# Designing a minibinder for an Enterococcus GAF domain-containing protein

The target is a GAF domain-containing protein from Enterococcus.

Target sequence: MAVNLMLKQRELQALLEQMKIKTQVDFIGIAQNVARPGEPKEIRWVVVSGNLGEDYQKICLRIGHGIAGLVWRTGRPMYEKNIQSQPRRLMDYPIARLEKLDEVIAYPLLINRQVKAVLLIGNRIGNSETSSRLLPFMEQLEQSIEYNGVEKWVAGR

Starting binder: SFSKEELREAFEYAKENDPDFEENKEELRFILEFFLRLLEIFAGDEADEEDEELMEGFREIIAEL

Structure prediction before any mutation:
Amino acid sequence: MAVNLMLKQRELQALLEQMKIKTQVDFIGIAQNVARPGEPKEIRWVVVSGNLGEDYQKICLRIGHGIAGLVWRTGRPMYEKNIQSQPRRLMDYPIARLEKLDEVIAYPLLINRQVKAVLLIGNRIGNSETSSRLLPFMEQLEQSIEYNGVEKWVAGR
Amino acid sequence: SFSKEELREAFEYAKENDPDFEENKEELRFILEFFLRLLEIFAGDEADEEDEELMEGFREIIAEL
């Protein structure tokens, strides 16, 4: 799949594997639009690491649906926790349901004010040490990259 | 595993061979900055030499973009 990233899918896969190993988070994934030009967006998890099986491949999201669809719609990062204890959230978040994720952060990759991908990091119940680092990571990312304008782009448009 | 050398090789190949390189530069910068920050926060004080080399590789390429 040509996803318009400079890293080929194999190289991106290897990078995600390395990141998961080094950070000890349970799951890392990248969601992208795979629809043909002119068709409604079809958001899928195209590269993942830490997956429990291959069922994540069955997830197909429209804008506004699921974690990636919500991030795609808003252009804003998303943080969710205690997902496994919330039946409505499990119904709304297929990736968290299928991969048993309890805490996630998800970030939009914005190019020319358009979402091009959603990057997600997630932890399962029992990974309290790396879970304590998710919110600080989100805060530091906003300080060190030009993510600070994401809310303004979405809200002021 | 993914190394500093593999990162550099992929970058140089793309720069010389990808007709969409200029259109993709912002995307690459964003991805590298995301993962650089991820390593800095999560590996932190326990970063080994390989981690530090990879982070330096990210920084070098980001600076070139």

All structures here are computed models, so every effect on binding is a prediction, not a measurement.

## 1. Phe30→Asn, Glu33→Gln, Arg37→Ser and Ile41→Phe

Together, these changes to the binder's second helix are predicted to strengthen binding, and the result becomes the working design. Ile41 lay against target Phe137 and Gln140; the larger Phe41 also covers Arg133 and Pro136, with a backbone hydrogen bond to Arg133. Asn30 gives up target Tyr147 but hydrogen-bonds to the Leu110 backbone. Ser37 loses the arginine's hydrogen bond to target Ser144, and position 33 makes no lasting contact either way. The ring's wider coverage may help, but no change can be credited individually.

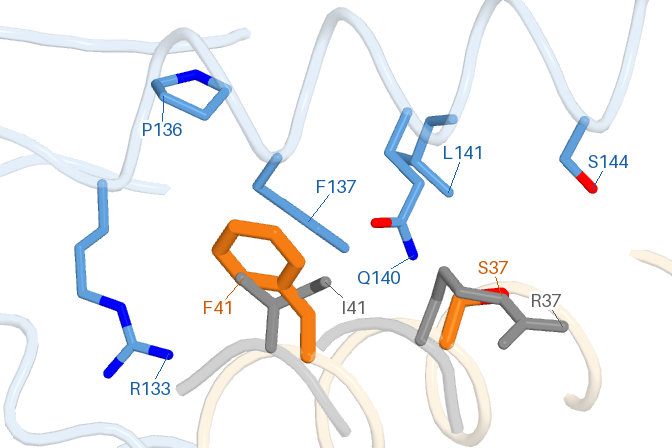
Ile41→Phe and Arg37→Ser near target Arg133, Pro136, Phe137 and Ser144, with old side chains in gray, new ones in orange and target residues in blue. These views use one predicted model apiece and draw its polar contacts as dashes; only those that persist from model to model count as bonds in the text.

## 2. Ile31→Leu

This design comes out ahead in the prediction and becomes the working design. In the binder's second helix, Ile31 rested on target Leu109, whereas Leu31 meets Leu119. Leucine is just as large and nonpolar but branches farther from the backbone, which may fit these hydrophobic strand residues better.

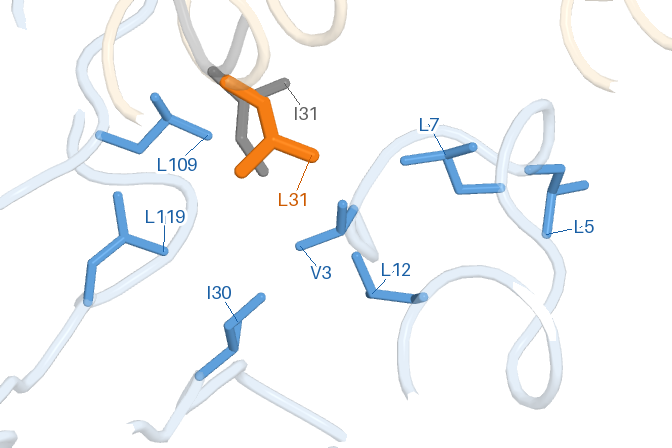
Ile31→Leu beside target Leu109 and Leu119.

## 3. Arg29→Lys

The change is predicted to be harmless but brings no gain, so it is not kept. Neither side chain makes lasting contact with the target, and the positive charge is preserved. Binder Ala14 loses touch with target Met6, at no apparent cost.

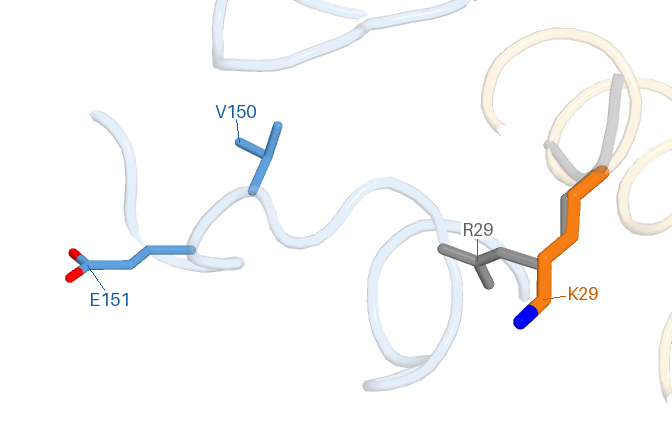
Arg29→Lys, shown with target Val150 and Glu151.

## 4. Phe2→Leu, Arg29→Lys, Phe35→Tyr and Phe42→Lys

This combination falls far behind in the prediction and is dropped. The binder cannot be placed reliably, so only the old contacts offer clues. Phe2 covered target Ala14, Leu15 and Gln18; Phe35 sat against Leu15, Leu16 and Met19; Phe42 lay among Thr23, Val25, Arg133 and Phe137.

Lys29 was tolerated alone, which points to the phenylalanine replacements. Leu2 offers less surface, Tyr35 brings a hydroxyl to a nonpolar patch, and Lys42 would put a positive charge near target Arg133. Any of these could contribute.

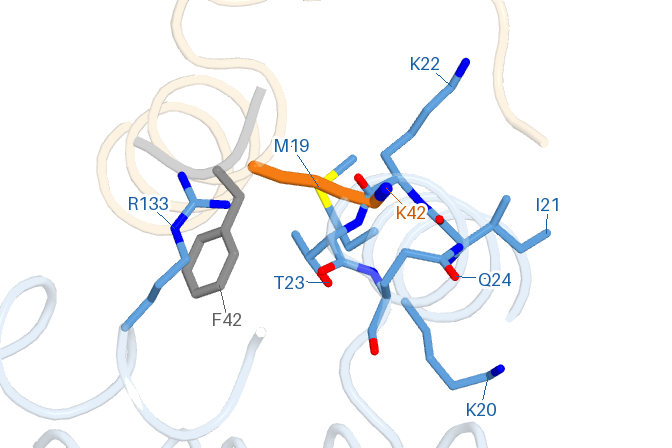
Phe42→Lys, laid onto the earlier design's pose, near target Thr23 and Arg133.

## 5. Leu28→Ser, Asn30→Arg, Leu39→Met and Phe41→Leu

These changes are predicted to weaken binding and are not kept. Ser28 only grazes target Met6, which the leucine lay against. Met39 trades target Met19 and Lys22 for Leu15, Leu41 lets go of Arg133 and Pro136, and Arg30 moves its hydrogen bond from the Leu110 backbone to that of Gly149. The binder also shifts, separating its Phe34 from target Ile121. Lost nonpolar surface at positions 28 and 41 is a plausible cause, though neither is tested alone.

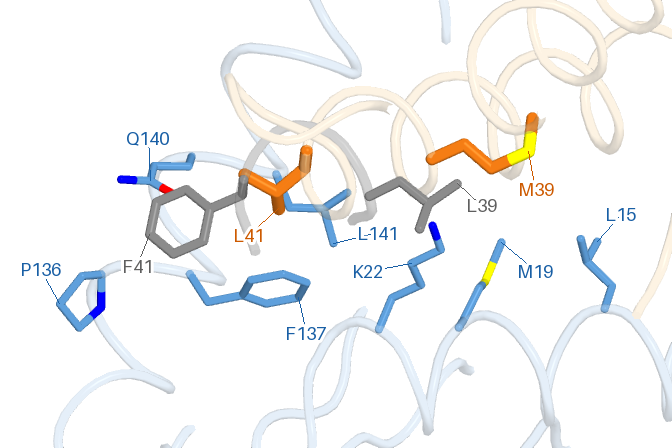
Phe41→Leu and Leu39→Met among target Leu15, Met19, Pro136 and Phe137.

## 6. Asn24→His, Leu28→Tyr, Leu38→Asn and Leu39→Ile

Predicted binding weakens sharply, and the working design stands. Binder Leu38 filled a largely nonpolar pocket formed by target Met19, Thr23, Ile121 and Phe137. Asn38 hydrogen-bonds to target Tyr107 but loses Thr23 and Ile121, while Ile39 keeps only a faint hold on Met19. His24 and Tyr28 both reach target Ala2 as the binder moves. A polar amide in the leucine's pocket may be costly, but the other changes could share the blame.

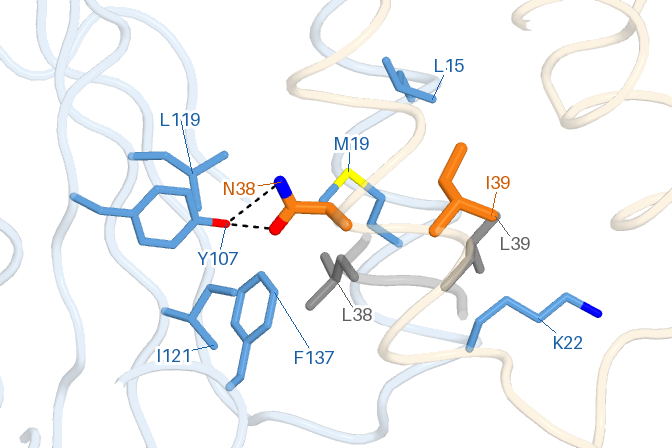
Leu38→Asn and Leu39→Ile near target Met19, Tyr107, Ile121 and Phe137.

## 7. Asn30→Trp

The prediction comes out about level, so Asn30 stays. Tryptophan spreads over target Pro108, Leu109 and Tyr147, exchanging the hydrogen bond to the Leu110 backbone for one to Tyr147. Meanwhile binder Leu31 loses target Leu119. The gains and losses may simply cancel.

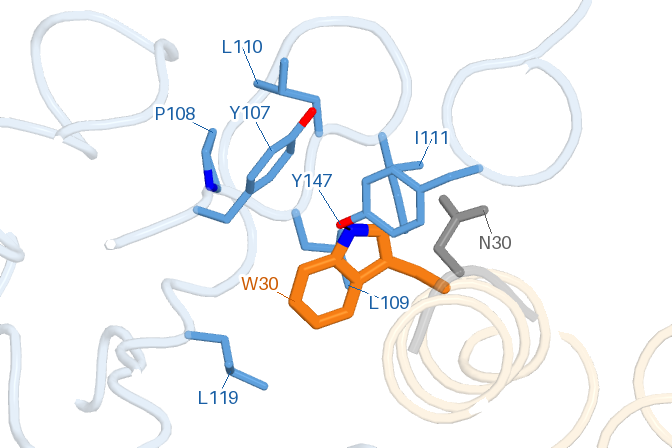
Asn30→Trp beside target Pro108, Leu109, Leu110 and Tyr147.

## 8. Asn17→Glu and Glu27→Ala

The pair is predicted to be helpful, giving a new working design. Position 17, in the binder's first helix, makes no lasting target contact before or after. Glu27 leaned on target Ile111, and Ala27 touches both Ile111 and Met6. Binder Glu26 also gains a hydrogen bond to the target's Asn112 backbone, and binder Phe35 reaches target Leu119. Removing a charge from nonpolar surroundings may let the helix settle better, although an indirect effect of Glu17 remains possible.

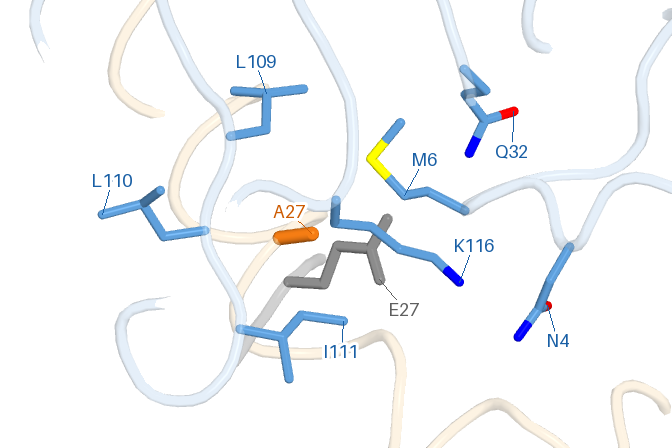
Glu27→Ala near target Met6, Ile111 and Lys116.

## 9. Glu23→Lys

Reversing this charge leaves predicted binding about the same, and the change is not kept. Both side chains merely brush target Ile111, so the position probably lies too far out for its charge to matter.

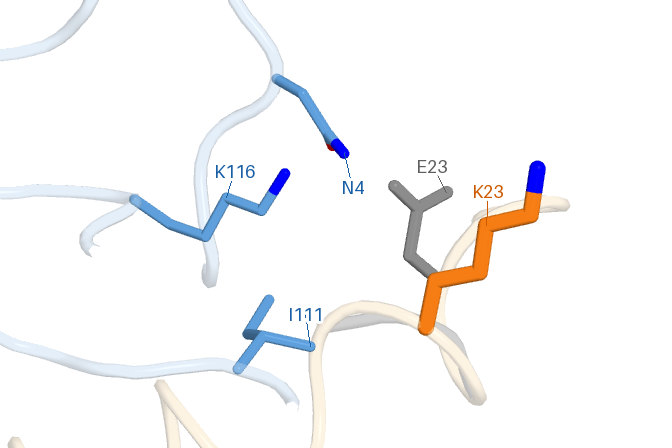
Glu23→Lys near target Asn4, Ile111 and Lys116.

## 10. Asn30→Arg

This design neither leads nor trails in the prediction, and Asn30 remains. In the current model, the asparagine only skims target Leu109 and Leu110. Arginine lies along Leu109 and Ile111 and hydrogen-bonds to the Leu110 backbone, but the contacts gained by binder Glu26 and Phe35 in design 8 disappear. As with tryptophan, a larger residue here seems to rearrange contacts without net benefit.

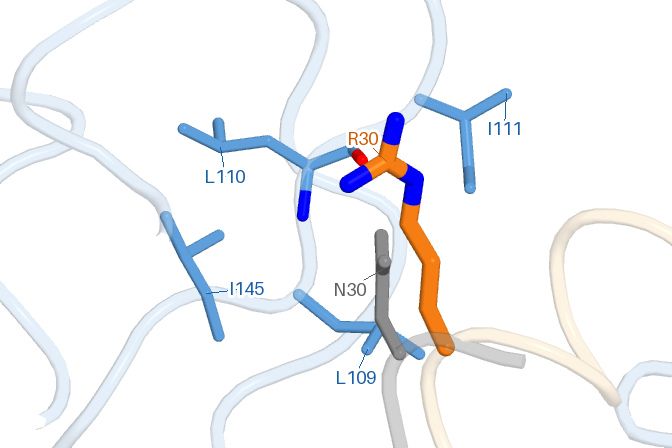
Asn30→Arg alongside target Leu109, Leu110 and Ile111.

## 11. Phe34→Met

The change is predicted to be harmful and is dropped. Binder Phe34 sits among target Tyr107, Leu119, Ile121, Phe137 and Leu141. Methionine keeps most of these neighbors but misses Ile121, and binder Leu31 and Phe35 both lose target Leu119. Being nonpolar is apparently not enough: a broad, rigid ring probably fills this pocket better than a slim, flexible chain.

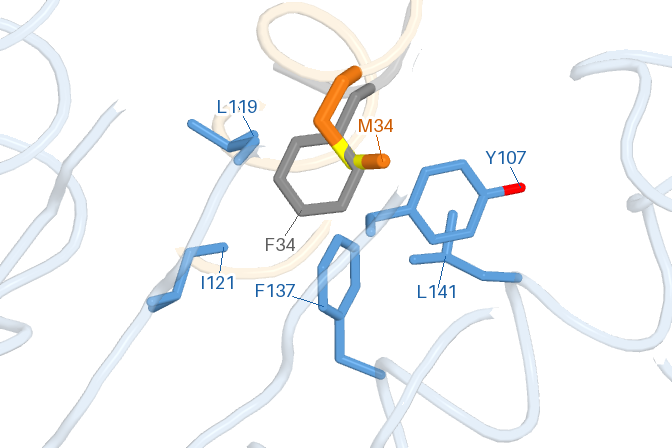
Phe34→Met among target Tyr107, Leu119, Ile121, Phe137 and Leu141.

## 12. Tyr13→Trp and Leu38→His

This design comes out far behind in the prediction and is set aside. Trp13 rests on target Lys8, as the tyrosine did. His38 keeps the leucine's contacts with target Thr23, Ile121 and Phe137, adds Met19 and Val25, and hydrogen-bonds to Thr23. The extra contacts do not explain the loss. Burying a polar ring in a mostly hydrophobic pocket may cost more than the bond repays, though Trp13 is not cleared.

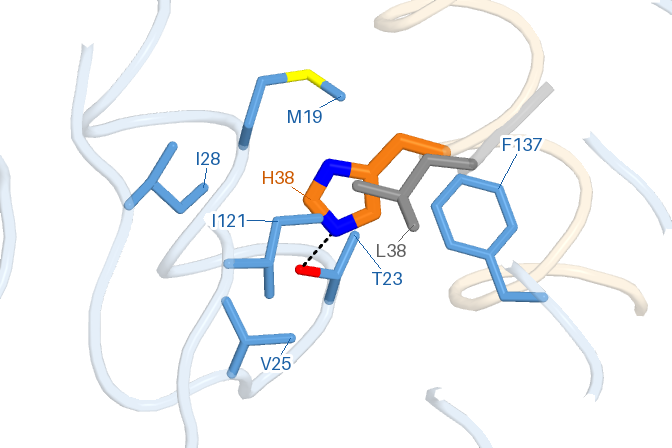
Leu38→His among target Met19, Thr23, Val25, Ile121 and Phe137.

## 13. Ala27→Glu and Leu38→Gln

These changes are predicted to weaken binding greatly, and neither is kept. The model finds no dependable placement for the binder. Glu27 returns a charge to the spot beside target Met6 and Ile111, but earlier designs docked with that glutamate present. Suspicion therefore falls mainly on Gln38, another polar replacement for the leucine that sat against target Ile121 and Phe137.

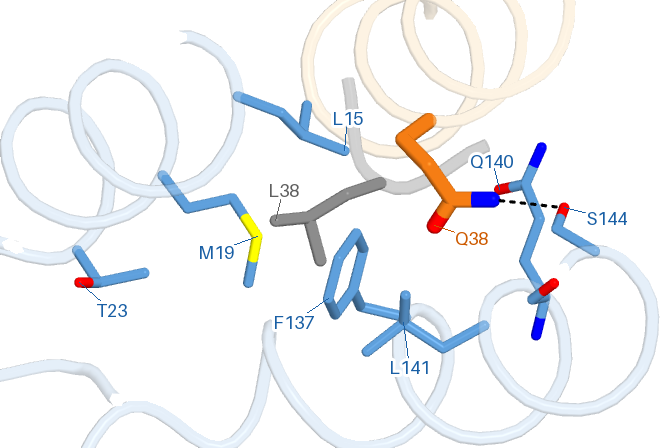
Leu38→Gln, shown with target Met19, Thr23 and Phe137.

## 14. Ala27→Leu and Glu50→Asn

Together these are predicted to be neutral, so the working design is unchanged. Leu27 keeps target Met6 and Ile111 and adds Leu109 and Lys116, suggesting there is room for more than alanine. In the binder's third helix, Asn50 loses the glutamate's salt bridge to target Lys22 and its hydrogen bond to Gln18. The effects may offset each other, or both may be small.

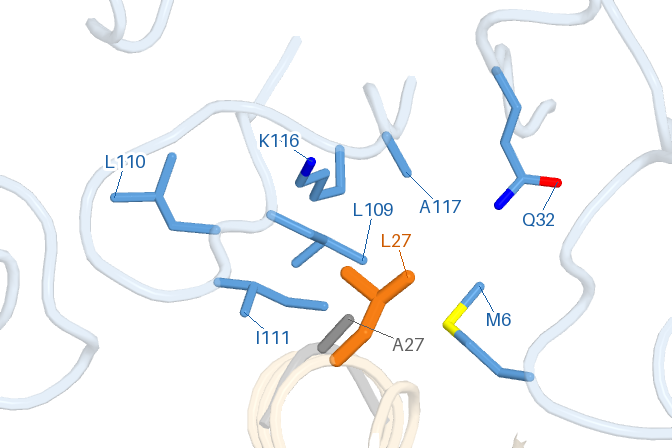
Ala27→Leu among target Met6, Leu109, Ile111 and Lys116.

## 15. Leu31→Asn

This single change is predicted to be very harmful, and Leu31 stays. The leucine now spans target Met6, Leu109 and Leu119, whereas asparagine retains only Leu109. The binder shifts, and its Glu26 loses target Ile111 and Asn112. The two side chains are similar in size, so polarity is the likely problem: an amide sheds water here and finds no hydrogen-bond partner on the target.

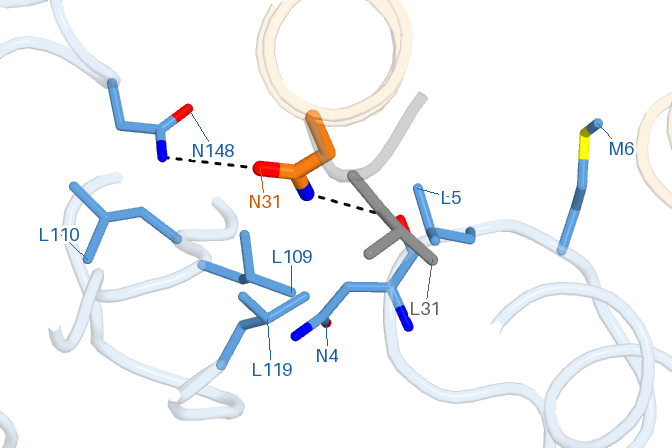
Leu31→Asn near target Met6, Leu109 and Leu119.

## 16. Phe2→Thr, Phe34→Met, Leu38→Tyr and Phe58→Leu

The prediction puts this design far behind, and it is discarded. Thr2 and Leu58 make no lasting target contact, whereas both phenylalanines covered target Leu15 and its neighbors. Met34, already unfavorable alone, here loses target Leu119, Ile121, Phe137 and Leu141. Tyr38 hydrogen-bonds to target Thr23, as histidine did, but may crowd the pocket. The loss is probably shared among several changes.

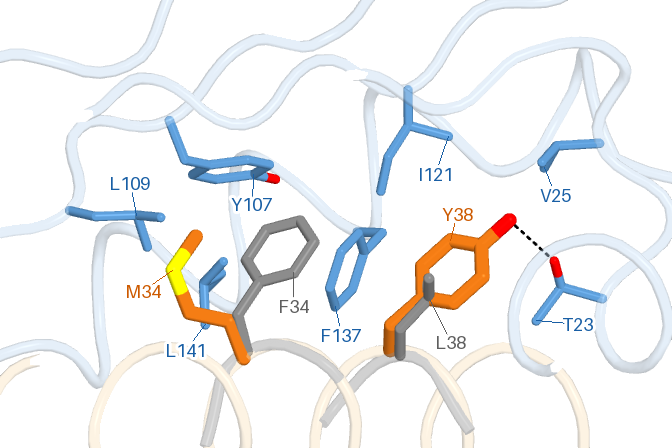
Phe34→Met and Leu38→Tyr near target Thr23, Tyr107, Ile121 and Phe137.

## 17. Leu54→Phe

This change is predicted to strengthen binding and enters the working design. From the binder's third helix, Leu54 hardly reached target Gln18, while Phe54 lies against both Gln18 and Lys22. Long polar side chains have nonpolar stems that a ring can cover, which may explain the gain. It comes even though binder Glu50 loses its hydrogen bond and salt bridge to those same residues.

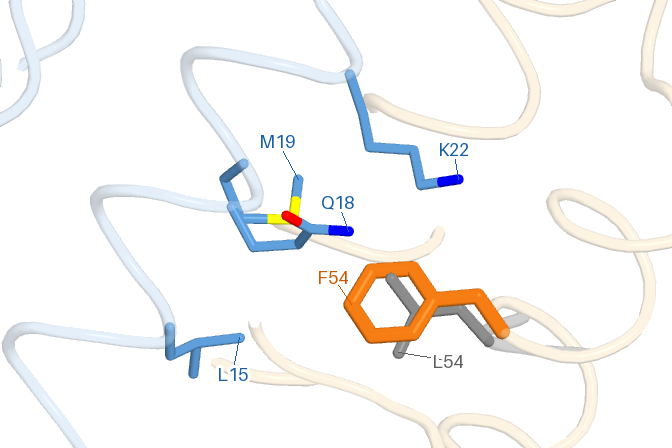
Leu54→Phe beside target Gln18 and Lys22.

## 18. Glu23→Arg

Predicted binding is essentially unchanged, and Glu23 is retained. Arginine, like glutamate, only grazes target Asn4 and Ile111. As with lysine, the positive charge finds no partner on the target.

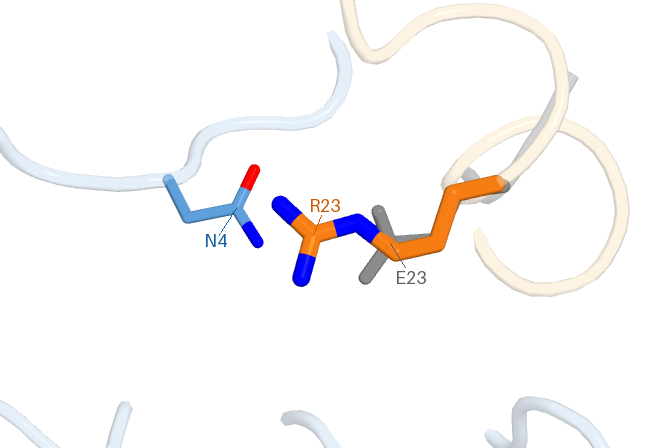
Glu23→Arg near target Asn4.

## 19. Glu23→Asp

The shorter acid comes out level in the prediction and is not adopted. Asp23 brushes target Ile111 and no longer reaches Asn4. Elsewhere, binder Ala27 gains a backbone hydrogen bond with target Leu110, and binder Leu38 loses target Met19, with no net effect.

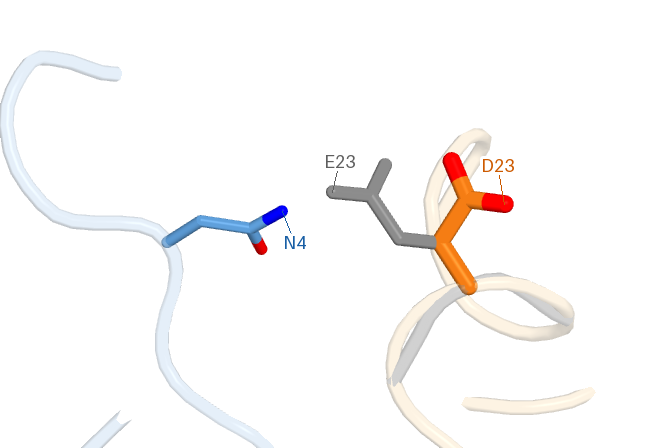
Glu23→Asp near target Asn4.

## The resulting binder

Design 17 is the best overall, finishing far ahead of the starting binder in the prediction, with a confidently modeled interface. It carries Asn17→Glu, Glu27→Ala, Phe30→Asn, Ile31→Leu, Glu33→Gln, Arg37→Ser, Ile41→Phe and Leu54→Phe.

Final sequence: SFSKEELREAFEYAKEEDPDFEENKEALRNLLQFFLSLLEFFAGDEADEEDEEFMEGFREIIAEL

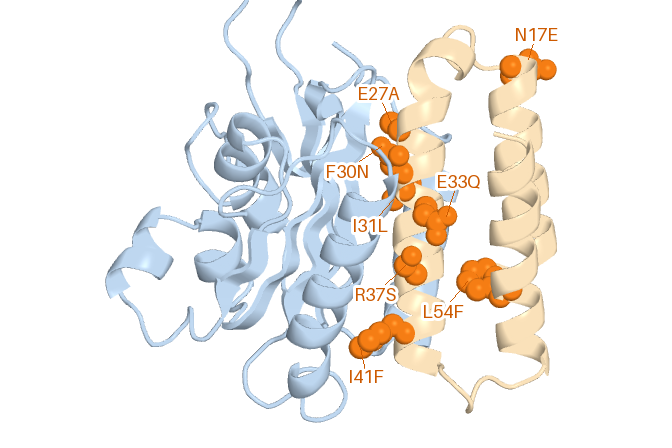
The final complex, with the target in pale blue, the binder in pale orange and side chains that differ from the start as orange spheres.

## What this target wants from a binder

The predictions favor a nonpolar face on the binder's second helix. The clearest preferences, each tested alone, are leucine at position 31, against target Met6, Leu109 and Leu119, and phenylalanine at 34, among target Tyr107, Ile121 and Phe137. Leucine also appears preferred at 38: every design with asparagine, histidine, glutamine or tyrosine there falls far behind, though always alongside other changes.

Around this core, the models favor phenylalanine at binder position 54, over target Gln18 and Lys22. Combined changes give less direct support for phenylalanines at 2, 35, 41, 42 and 58, leucines at 28 and 39, and a nonpolar residue at 27. Positions 23 and 30 accept varied side chains, and 29 takes either arginine or lysine.

The predictions argue against putting polar groups into the hydrophobic core, even when they form a hydrogen bond, and against replacing well-seated aromatic rings with slimmer side chains.